# Redesigning a nanobody against a glycine reductase complex protein

The target was a glycine reductase complex protein from Vescimonas, possibly a single domain of it.

Target sequence: MYLIVTNNPMAAKEFAGQGEVRLYPEDTYREILVRARDLVYIGHRLCNHPLYGSLRPHETPYRTVVLSDRPQTPDEEECLIMSEAITRIDTFTPPDRAKMPQRILEDYQMIDCSLVRNTFAF

Starting nanobody, numbered sequentially rather than by an antibody scheme: QVQLVETGGGLVQPGGSLRLSCAASGFTISKYVLGWARQVPGKGLEWVSYIYKKGKTFYQDSVKGRFTISRDNAKSTVYLQMNSLKPEDTAVYYCATHESYPFLSRSDASWGQGTQVTVSS

Predicted complex (target, then binder):
């Protein structure tokens, strides 16, 4: 079972069977990363890479972070992964959702789901 | 001086396996994030897998379950075991390293020269 932190309503629907979904649809992707970082800081384990390994992680307004459902002793390396991911994303100009057509937002939601989906298959 | 040398590429049938090796010299690999990226013909550079200093691993979705990254700090070597290979895995595979981050561009990290993997029947 997992804890899923996302601003993507499509991900919240698709992954509802995988654990607890915390949907924050008005959050920026940075705010999602901060929420996930704070959970990792108290001992939740990081299950997917917070930037998806993307060369251009800022091109989508959406972010979905998958964590273990129960905290353990905080892991220093995973804490650093989260803090460095936030530092890295801050080097980019974030997308402006208000300037995107609804169809484009839905395409990004679908892409976000596709990048997360295999986290649960193993 | 930092050097990364990839070996183990080649031609393989779909469904086959290859093991890539990356020999590192000039630095202590235990203090670095190491990984693999690939250049797909006609497409840009894409990440494949990372291994962090204490062993945390991440995989791109398209290779998860088929590829396994590992490191041997005593031998200064990073490996990529590639199983169930598909034609879309055809690429030049690069080993790379960075102190804090997986390589996001060629200027961010130290890179090897690459090894060709071709999956074709």
């Amino acid at each position: 079972m997992y804890l899923i932190v996302t601003n993507n309503p499509m991900a919240a629907k698709e992954f509802a069977g995988q654990g607890e979904v915390r949907l924050y649809p008005e959050d920026t992707y940075r705010e999602i990363l901060v929420r996930a970082r704070d959970l990792v800081y108290i001992g939740h384990r990081l299950c997917n890479h917070p930037l998806y390994g993307s060369l251009r992680p800022h091109e989508t307004p959406y972010r979905t972070v998958v964590l273990s459902d129960r905290p353990q002793t905080p892991d220093e390396e995973e804490c650093l992964i989260m803090s460095e991911a936030i530092t890295r994303i801050d080097t980019f100009t974030p997308p402006d959702r208000a300037k995107m057509p609804q169809r484009i937002l839905e395409d990004y939601q679908m892409i976000d789901c596709s990048l997360v989906r295999n986290t649960f298959a193993f | 001086q930092v050097q990364l040398v990839e070996t183990g590429g080649g031609l393989v049938q779909p469904g086959g396996s290859l093991r890539l090796s990356c020999a590192a010299s000039g630095f202590t690999i235990s203090k670095y994030v190491l990984g693999w990226a690939r250049q797909v013909p006609g497409k840009g550079l894409e990440w494949v897998s990372y291994i962090y200093k204490k062993g945390k691993t991440f995989y791109q979705d398209s290779v998860k379950g088929r590829f396994t990254i590992s490191r041997d700090n005593a031998k200064s070597t990073v490996y990529l075991q590639m199983n169930s290979l598909k034609p879309e895995d055809t690429a030049v595979y690069y080993c790379a390293t960075h102190e804090s981050y997986p390589f996001l561009s060629r200027s961010d990290a130290s890179w090897g020269q690459g090894t060709q993997v071709t999956v074709s029947s």

All structures and binding effects here are a model's predictions, and none was measured.

## Candidate 1

The nanobody's changes were Y to F at position 50 in CDR2 and S to E at 105 in CDR3. Y50 had packed against target H49 and G53, while S105 only grazed target L55.

With these changes, binding would probably improve, and this became the working design. F50 kept the same partners, E105 found no steady one, and binder Y101 shifted from target E84 toward H49 and L51. The contacts did not clearly explain the gain.

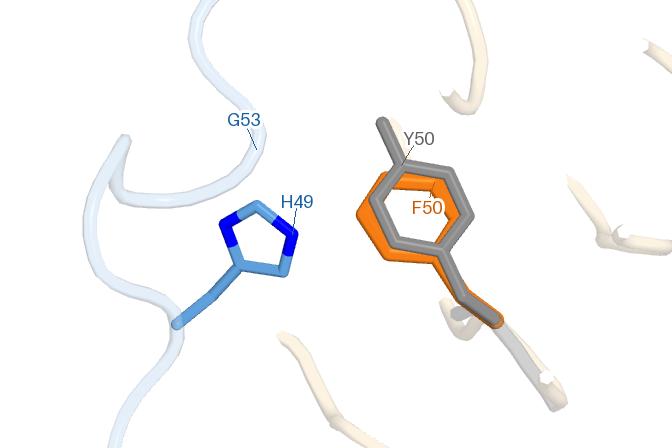
Y to F at position 50 beside target H49 and G53, with the old side chain gray, the new one orange and target residues blue. These views use one predicted model apiece and draw its polar contacts as dashes; the description keeps to bonds found in a majority of the models.

## Candidate 2

CDR2 took F to L at position 50, Y to L at 52 and F to A at 58. All the old rings touched target H49. Binder Y52 hydrogen-bonded to it and lay against target E77 and I81, while F58 also covered target L46, N48 and I81.

Predicted binding fell sharply, so the working design stood. The model could not place the variant reliably, perhaps because so much aromatic surface had gone.

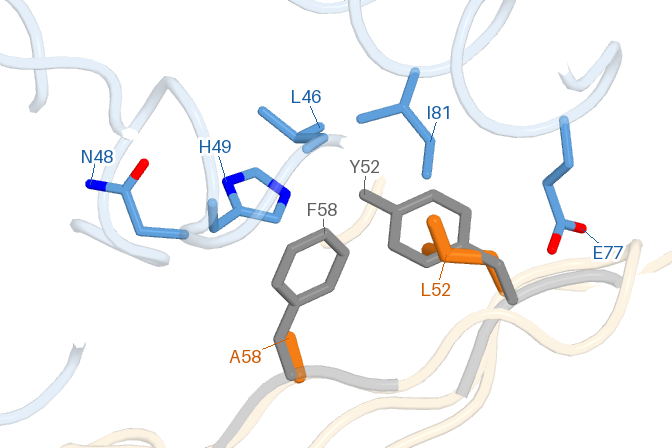
Changes to L52 and A58, overlaid on the earlier pose near target H49 and I81.

## Candidate 3

CDR3 received H to T at position 98 and P to F at 102. Neither old residue had a steady target contact.

The variant was a keeper, predicted to bind better, and became the working design. T98 made no lasting contact, but F102 settled against target H49, L51, E84, A85 and R88, and binder Y101 moved onto target L80, I81 and E84. Burying the new ring was the likeliest benefit, though it was not tested alone.

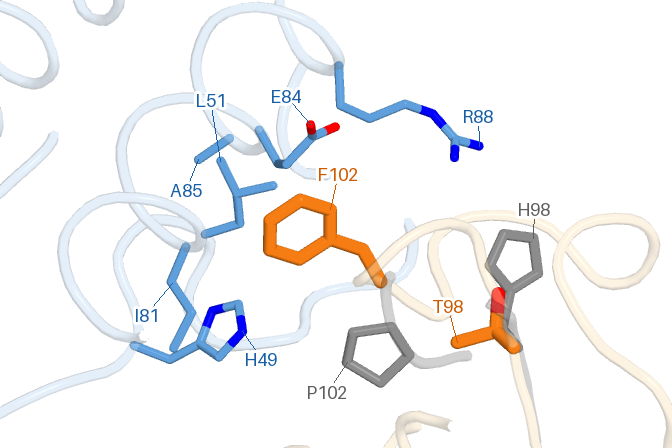
Changes to F102 and T98, with target H49, L51, E84, A85 and R88.

## Candidate 4

The changes were F to I at position 102, the ring against target H49 and the helix bearing E84, and D to R at 108, which had formed a salt bridge with target R88.

Binding would probably be compromised, and the working design stayed. I102 did not reach target H49 or R88, and R108 had no steady partner. Both reduced packing and a positive charge near target R88 could have hurt.

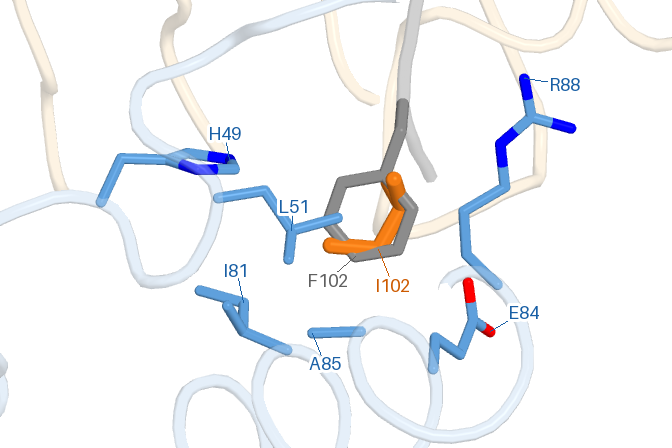
F to I at position 102, with target H49, L51, E84, A85 and R88.

## Candidate 5

CDR3 took Y to R at position 101 and L to Y at 104. Y101 had rested on target L80, I81 and E84, and L104 on target L51, P57, R88 and F92.

Computed binding was far below the working design's. R101 kept its neighbors, but Y104 touched only target R88, which lost its salt bridges to binder E105 and D108. The bulkier ring may have unsettled the loop.

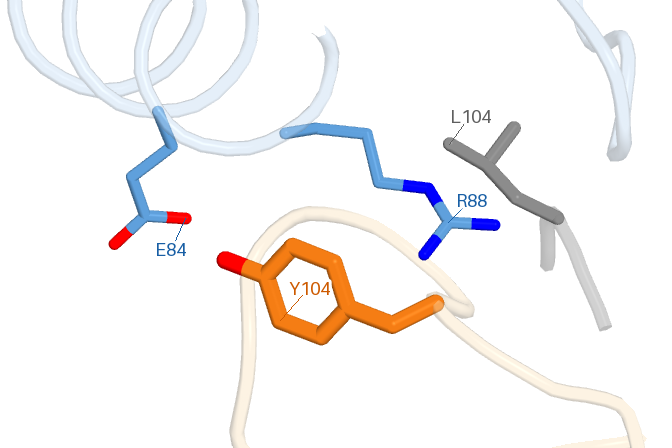
L to Y at position 104 near target E84 and R88, with the old binder overlaid on the new pose.

## Candidate 6

The changes were F to V at position 58 and Y to S at 101. The old rings had covered target L46, N48 and H49, and target L80 and E84, respectively, with both touching target I81.

This variant was dropped, with far weaker predicted binding. No dependable pose emerged; presumably the short side chains left too little nonpolar contact.

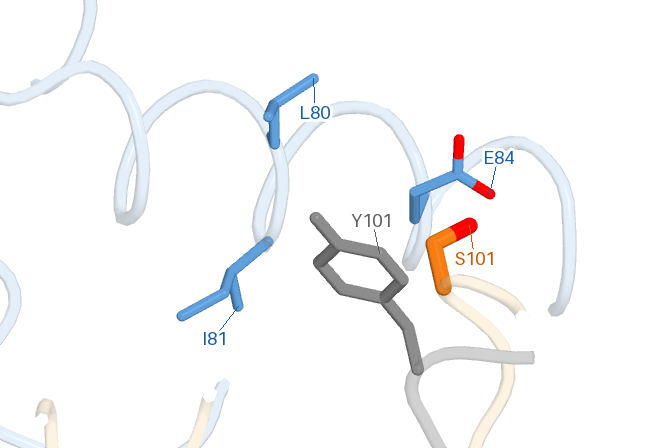
Y to S at position 101, overlaid on the earlier pose beside target L80, I81 and E84.

## Candidate 7

G to T at position 55 accompanied Y to V at 101. G55 had just brushed target E77, while Y101 spanned target L80, I81 and E84.

Binding would probably suffer badly, so neither change was kept. T55 made a backbone hydrogen bond with target E77, but V101 fell short of target L80. Lost reach, or lost glycine flexibility in CDR2, might have been responsible.

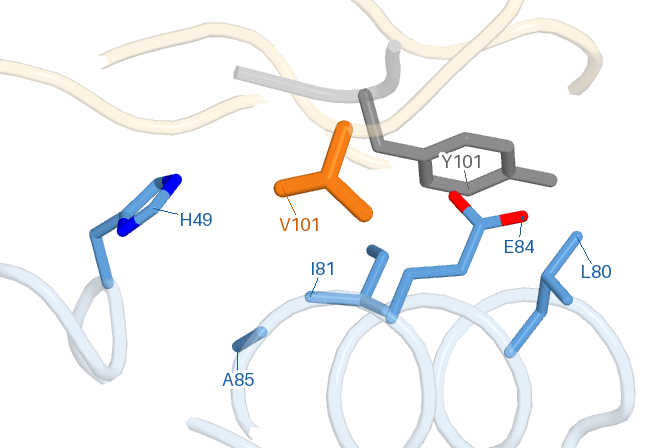
Y to V at position 101, with target L80, I81 and E84.

## Candidate 8

The changes were L to M at position 34 in CDR1, F back to Y at 50, and K to R at 54. L34 had no steady target contact, F50 touched target H49 and G53, and K54 packed and made a backbone hydrogen bond with target E77.

Predicted binding rose sharply, making this the working design. M34 made no lasting contact, and Y50 rested on target H49. R54 kept hold of target E77 and added a salt bridge to D75. Arginine's long reach plausibly suited this acidic stretch, although its contribution was not isolated.

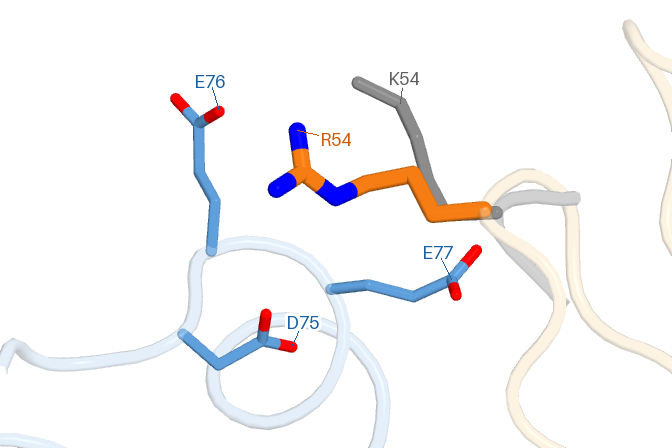
K to R at position 54, with target D75, E76 and E77.

## Candidate 9

G to K at position 55 came with L to F at 104. G55 had skimmed target E77, and L104 now lay against target P57 and R88.

The variant was predicted to bind far worse and was discarded. K55 made a backbone hydrogen bond with target E77, and F104 added packing on target L51 and Y52. These extra contacts did not explain the loss.

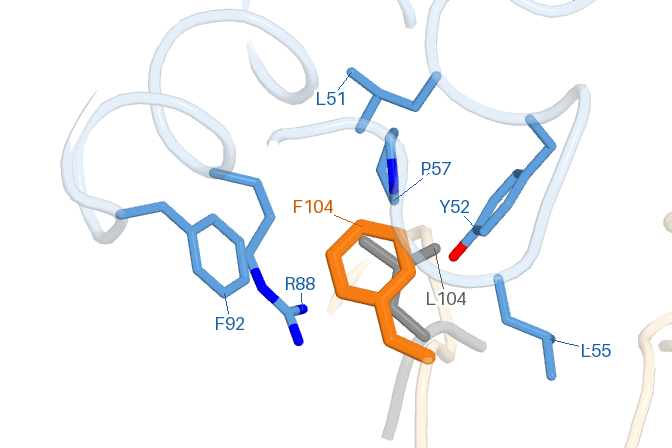
L to F at position 104, with target L51, Y52, P57 and R88.

## Candidate 10

The changes were Y to Q at position 50, Y to F at 101 and L to I at 104. The old residues had touched target H49, the target helix around I81, and target P57 and R88, respectively.

Binding would probably weaken, leaving the working design in place. F101 preserved its packing, but Q50 and I104 both left their partners for target Y52, whose backbone lost its hydrogen bond to binder W47. That rearrangement was the likelier cost.

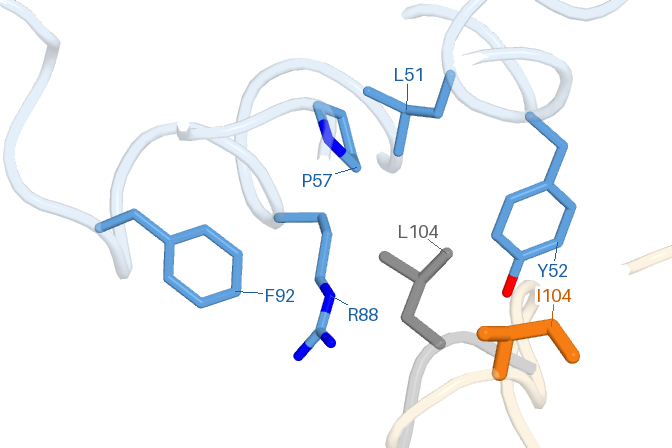
L to I at position 104, with target Y52, P57 and R88.

## Candidate 11

R to H at position 54 was paired with F to I at 102. R54 had engaged target D75 and E77, and F102 had stretched from target H49 to R88.

Computed binding dropped steeply, and the working design stood. H54 lost the bridge to target D75, while I102 and binder W47 both lost target H49. Histidine was probably too short and too weakly charged, and isoleucine too small.

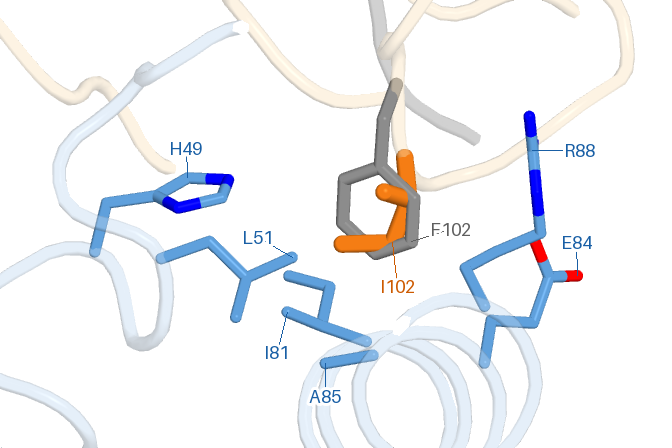
F to I at position 102, with target H49, L51, E84, A85 and R88.

## Candidate 12

The changes were Y to L at position 52, which had hydrogen-bonded to target H49, and D to N at 108, the salt-bridge partner of target R88.

This variant was dropped for much poorer predicted binding. L52 still packed on target E77 and I81, but both polar links vanished, and binder F102 and L104 left target R88. A new bridge from binder E105 to that arginine apparently could not compensate.

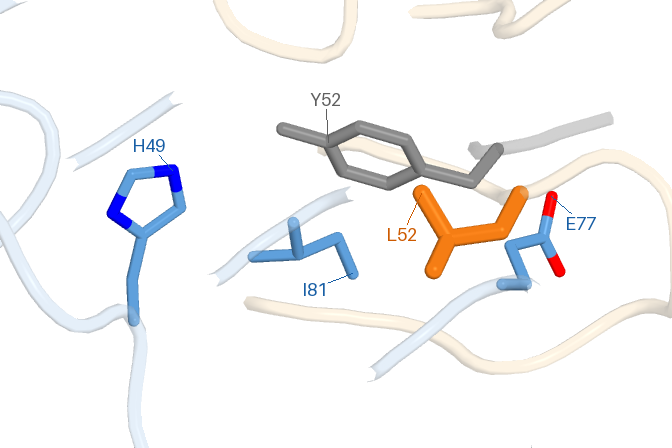
Y to L at position 52, with target H49, E77 and I81.

## Candidate 13

The changes were V to T at position 33, R to A at 54 and F to V at 102. V33 had no steady target contact, R54 bridged to target D75, and F102 lay between target H49 and R88.

Binding would probably be much weaker, so nothing was carried forward. T33 found no partner, A54 retained only its backbone bond to target E77, and V102 missed target H49. Shorter side chains again seemed inadequate.

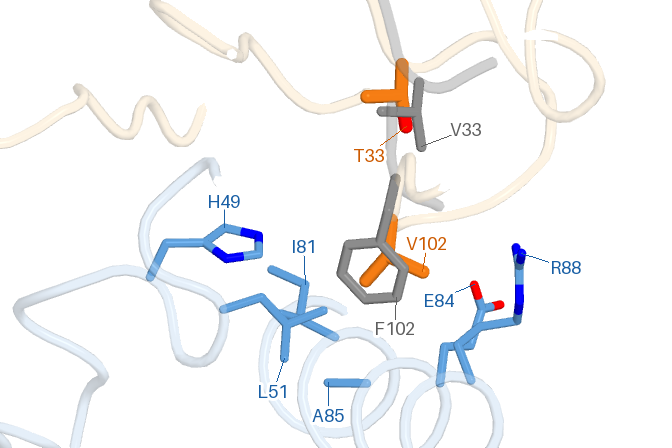
Changes to V102 and T33, with target H49, L51, E84, A85 and R88.

## Candidate 14

R to N at position 54, F to T at 58 and Y to K at 101 came together. R54 had held target D75 and E77, while both rings had packed around target I81.

Predicted binding was far below the working design's. The pose was too uncertain to read, plausibly because a salt bridge and aromatic packing were removed together.

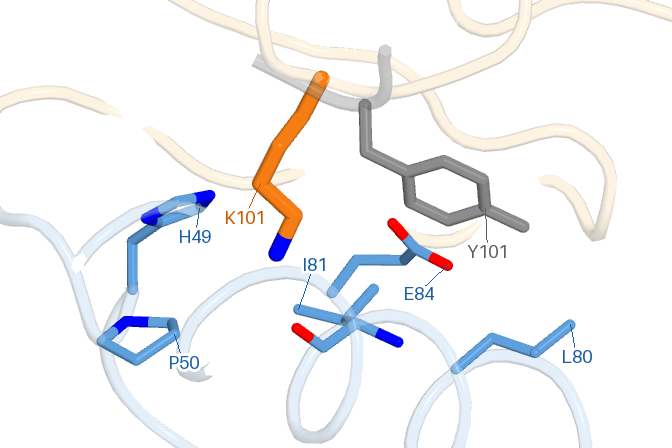
Y to K at position 101, overlaid on the earlier pose near target L80, I81 and E84.

## Candidate 15

CDR2 took Y to F at position 52 and F to M at 58. Binder Y52 had hydrogen-bonded to target H49, and F58 had covered target L46, N48, H49 and I81.

The variant was set aside, with far worse modeled binding. F52 kept its packing but lost the hydrogen bond, and M58 missed target N48 and I81. Even these conservative changes seemed to loosen the fit.

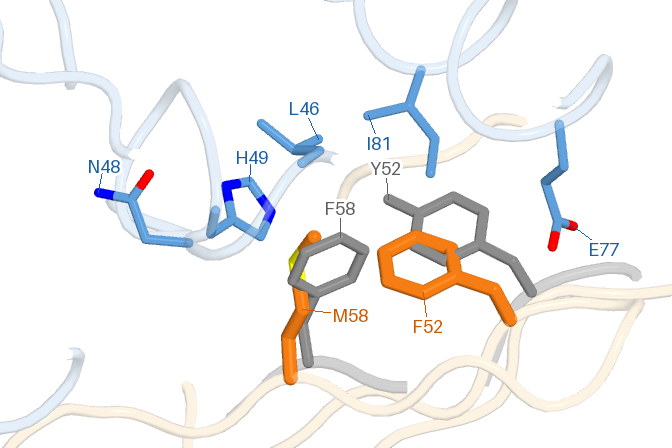
Changes to F52 and M58, with target L46, N48, H49, E77 and I81.

## Candidate 16

Y to F at position 52 was combined with L to F at 104. The tyrosine had bonded to target H49, and the leucine had touched target P57 and R88.

Binding would probably be severely compromised, and the working design stayed. F52 lacked the hydrogen bond, F104 traded target P57 for L51, S54 and L55, and binder F102 lost target R88. Either the missing hydroxyl or crowding in CDR3 could have contributed.

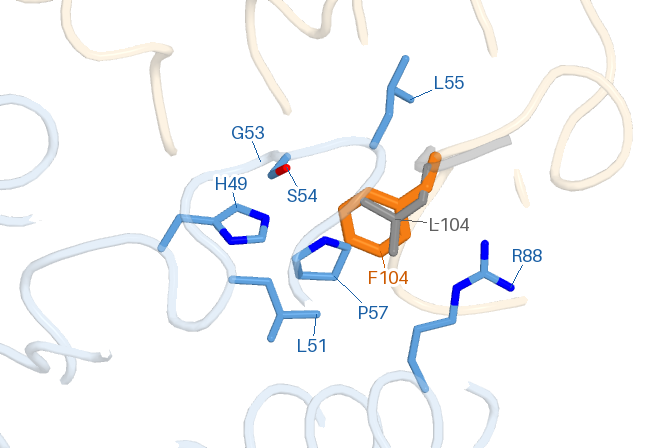
L to F at position 104, with target L51, S54, L55, P57 and R88.

## Candidate 17

CDR2 received Y to A at position 52, K to Y at 56 and F to L at 58. The old rings had flanked target H49 and I81, while K56 bonded to the backbone of target L46 and formed a salt bridge with target E78.

Predicted binding fell far below the working design's. No trustworthy pose remained, probably because packing and charge pairing were both stripped away.

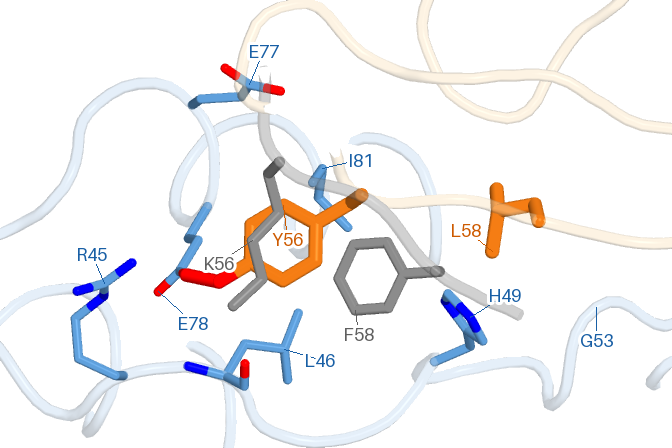
Changes to Y56 and L58, with target L46, H49, E78 and I81.

## The final design and what the target wanted

Candidate 8 was the best overall, with a confidently modeled interface and far better predicted binding than the start. It carried L to M at position 34, K to R at 54, H to T at 98, P to F at 102 and S to E at 105.

Final sequence: QVQLVETGGGLVQPGGSLRLSCAASGFTISKYVMGWARQVPGKGLEWVSYIYKRGKTFYQDSVKGRFTISRDNAKSTVYLQMNSLKPEDTAVYYCATTESYFFLERSDASWGQGTQVTVSS

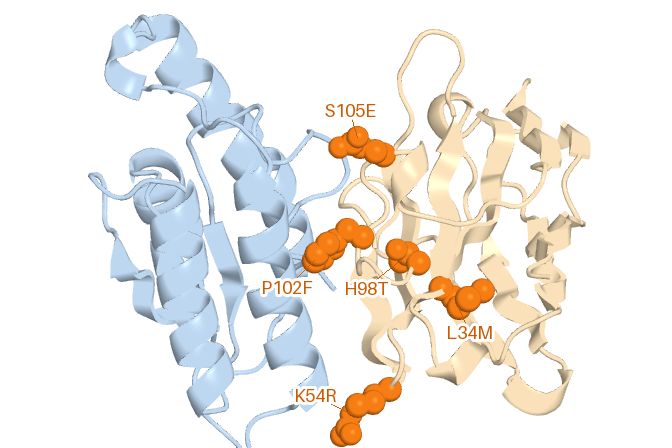
The final complex, with the target pale blue, the binder pale orange and side chains that differ from the start as orange spheres.

Changes always came in groups, so these preferences are inferences. The predictions favored aromatic rings around target H49 and the helix face from L80 to R88: binder W47, Y or F at 50, Y52 with its hydroxyl, F58, Y101 and F102. They also favored complementary charges, with binder R54 and K56 facing target D75 and E78, and binder D108 and E105 facing target R88 and R56.

The predictions argued against shrinking those rings, losing the negative charge at binder position 108, or replacing binder G55 or L104, even when a replacement added contacts.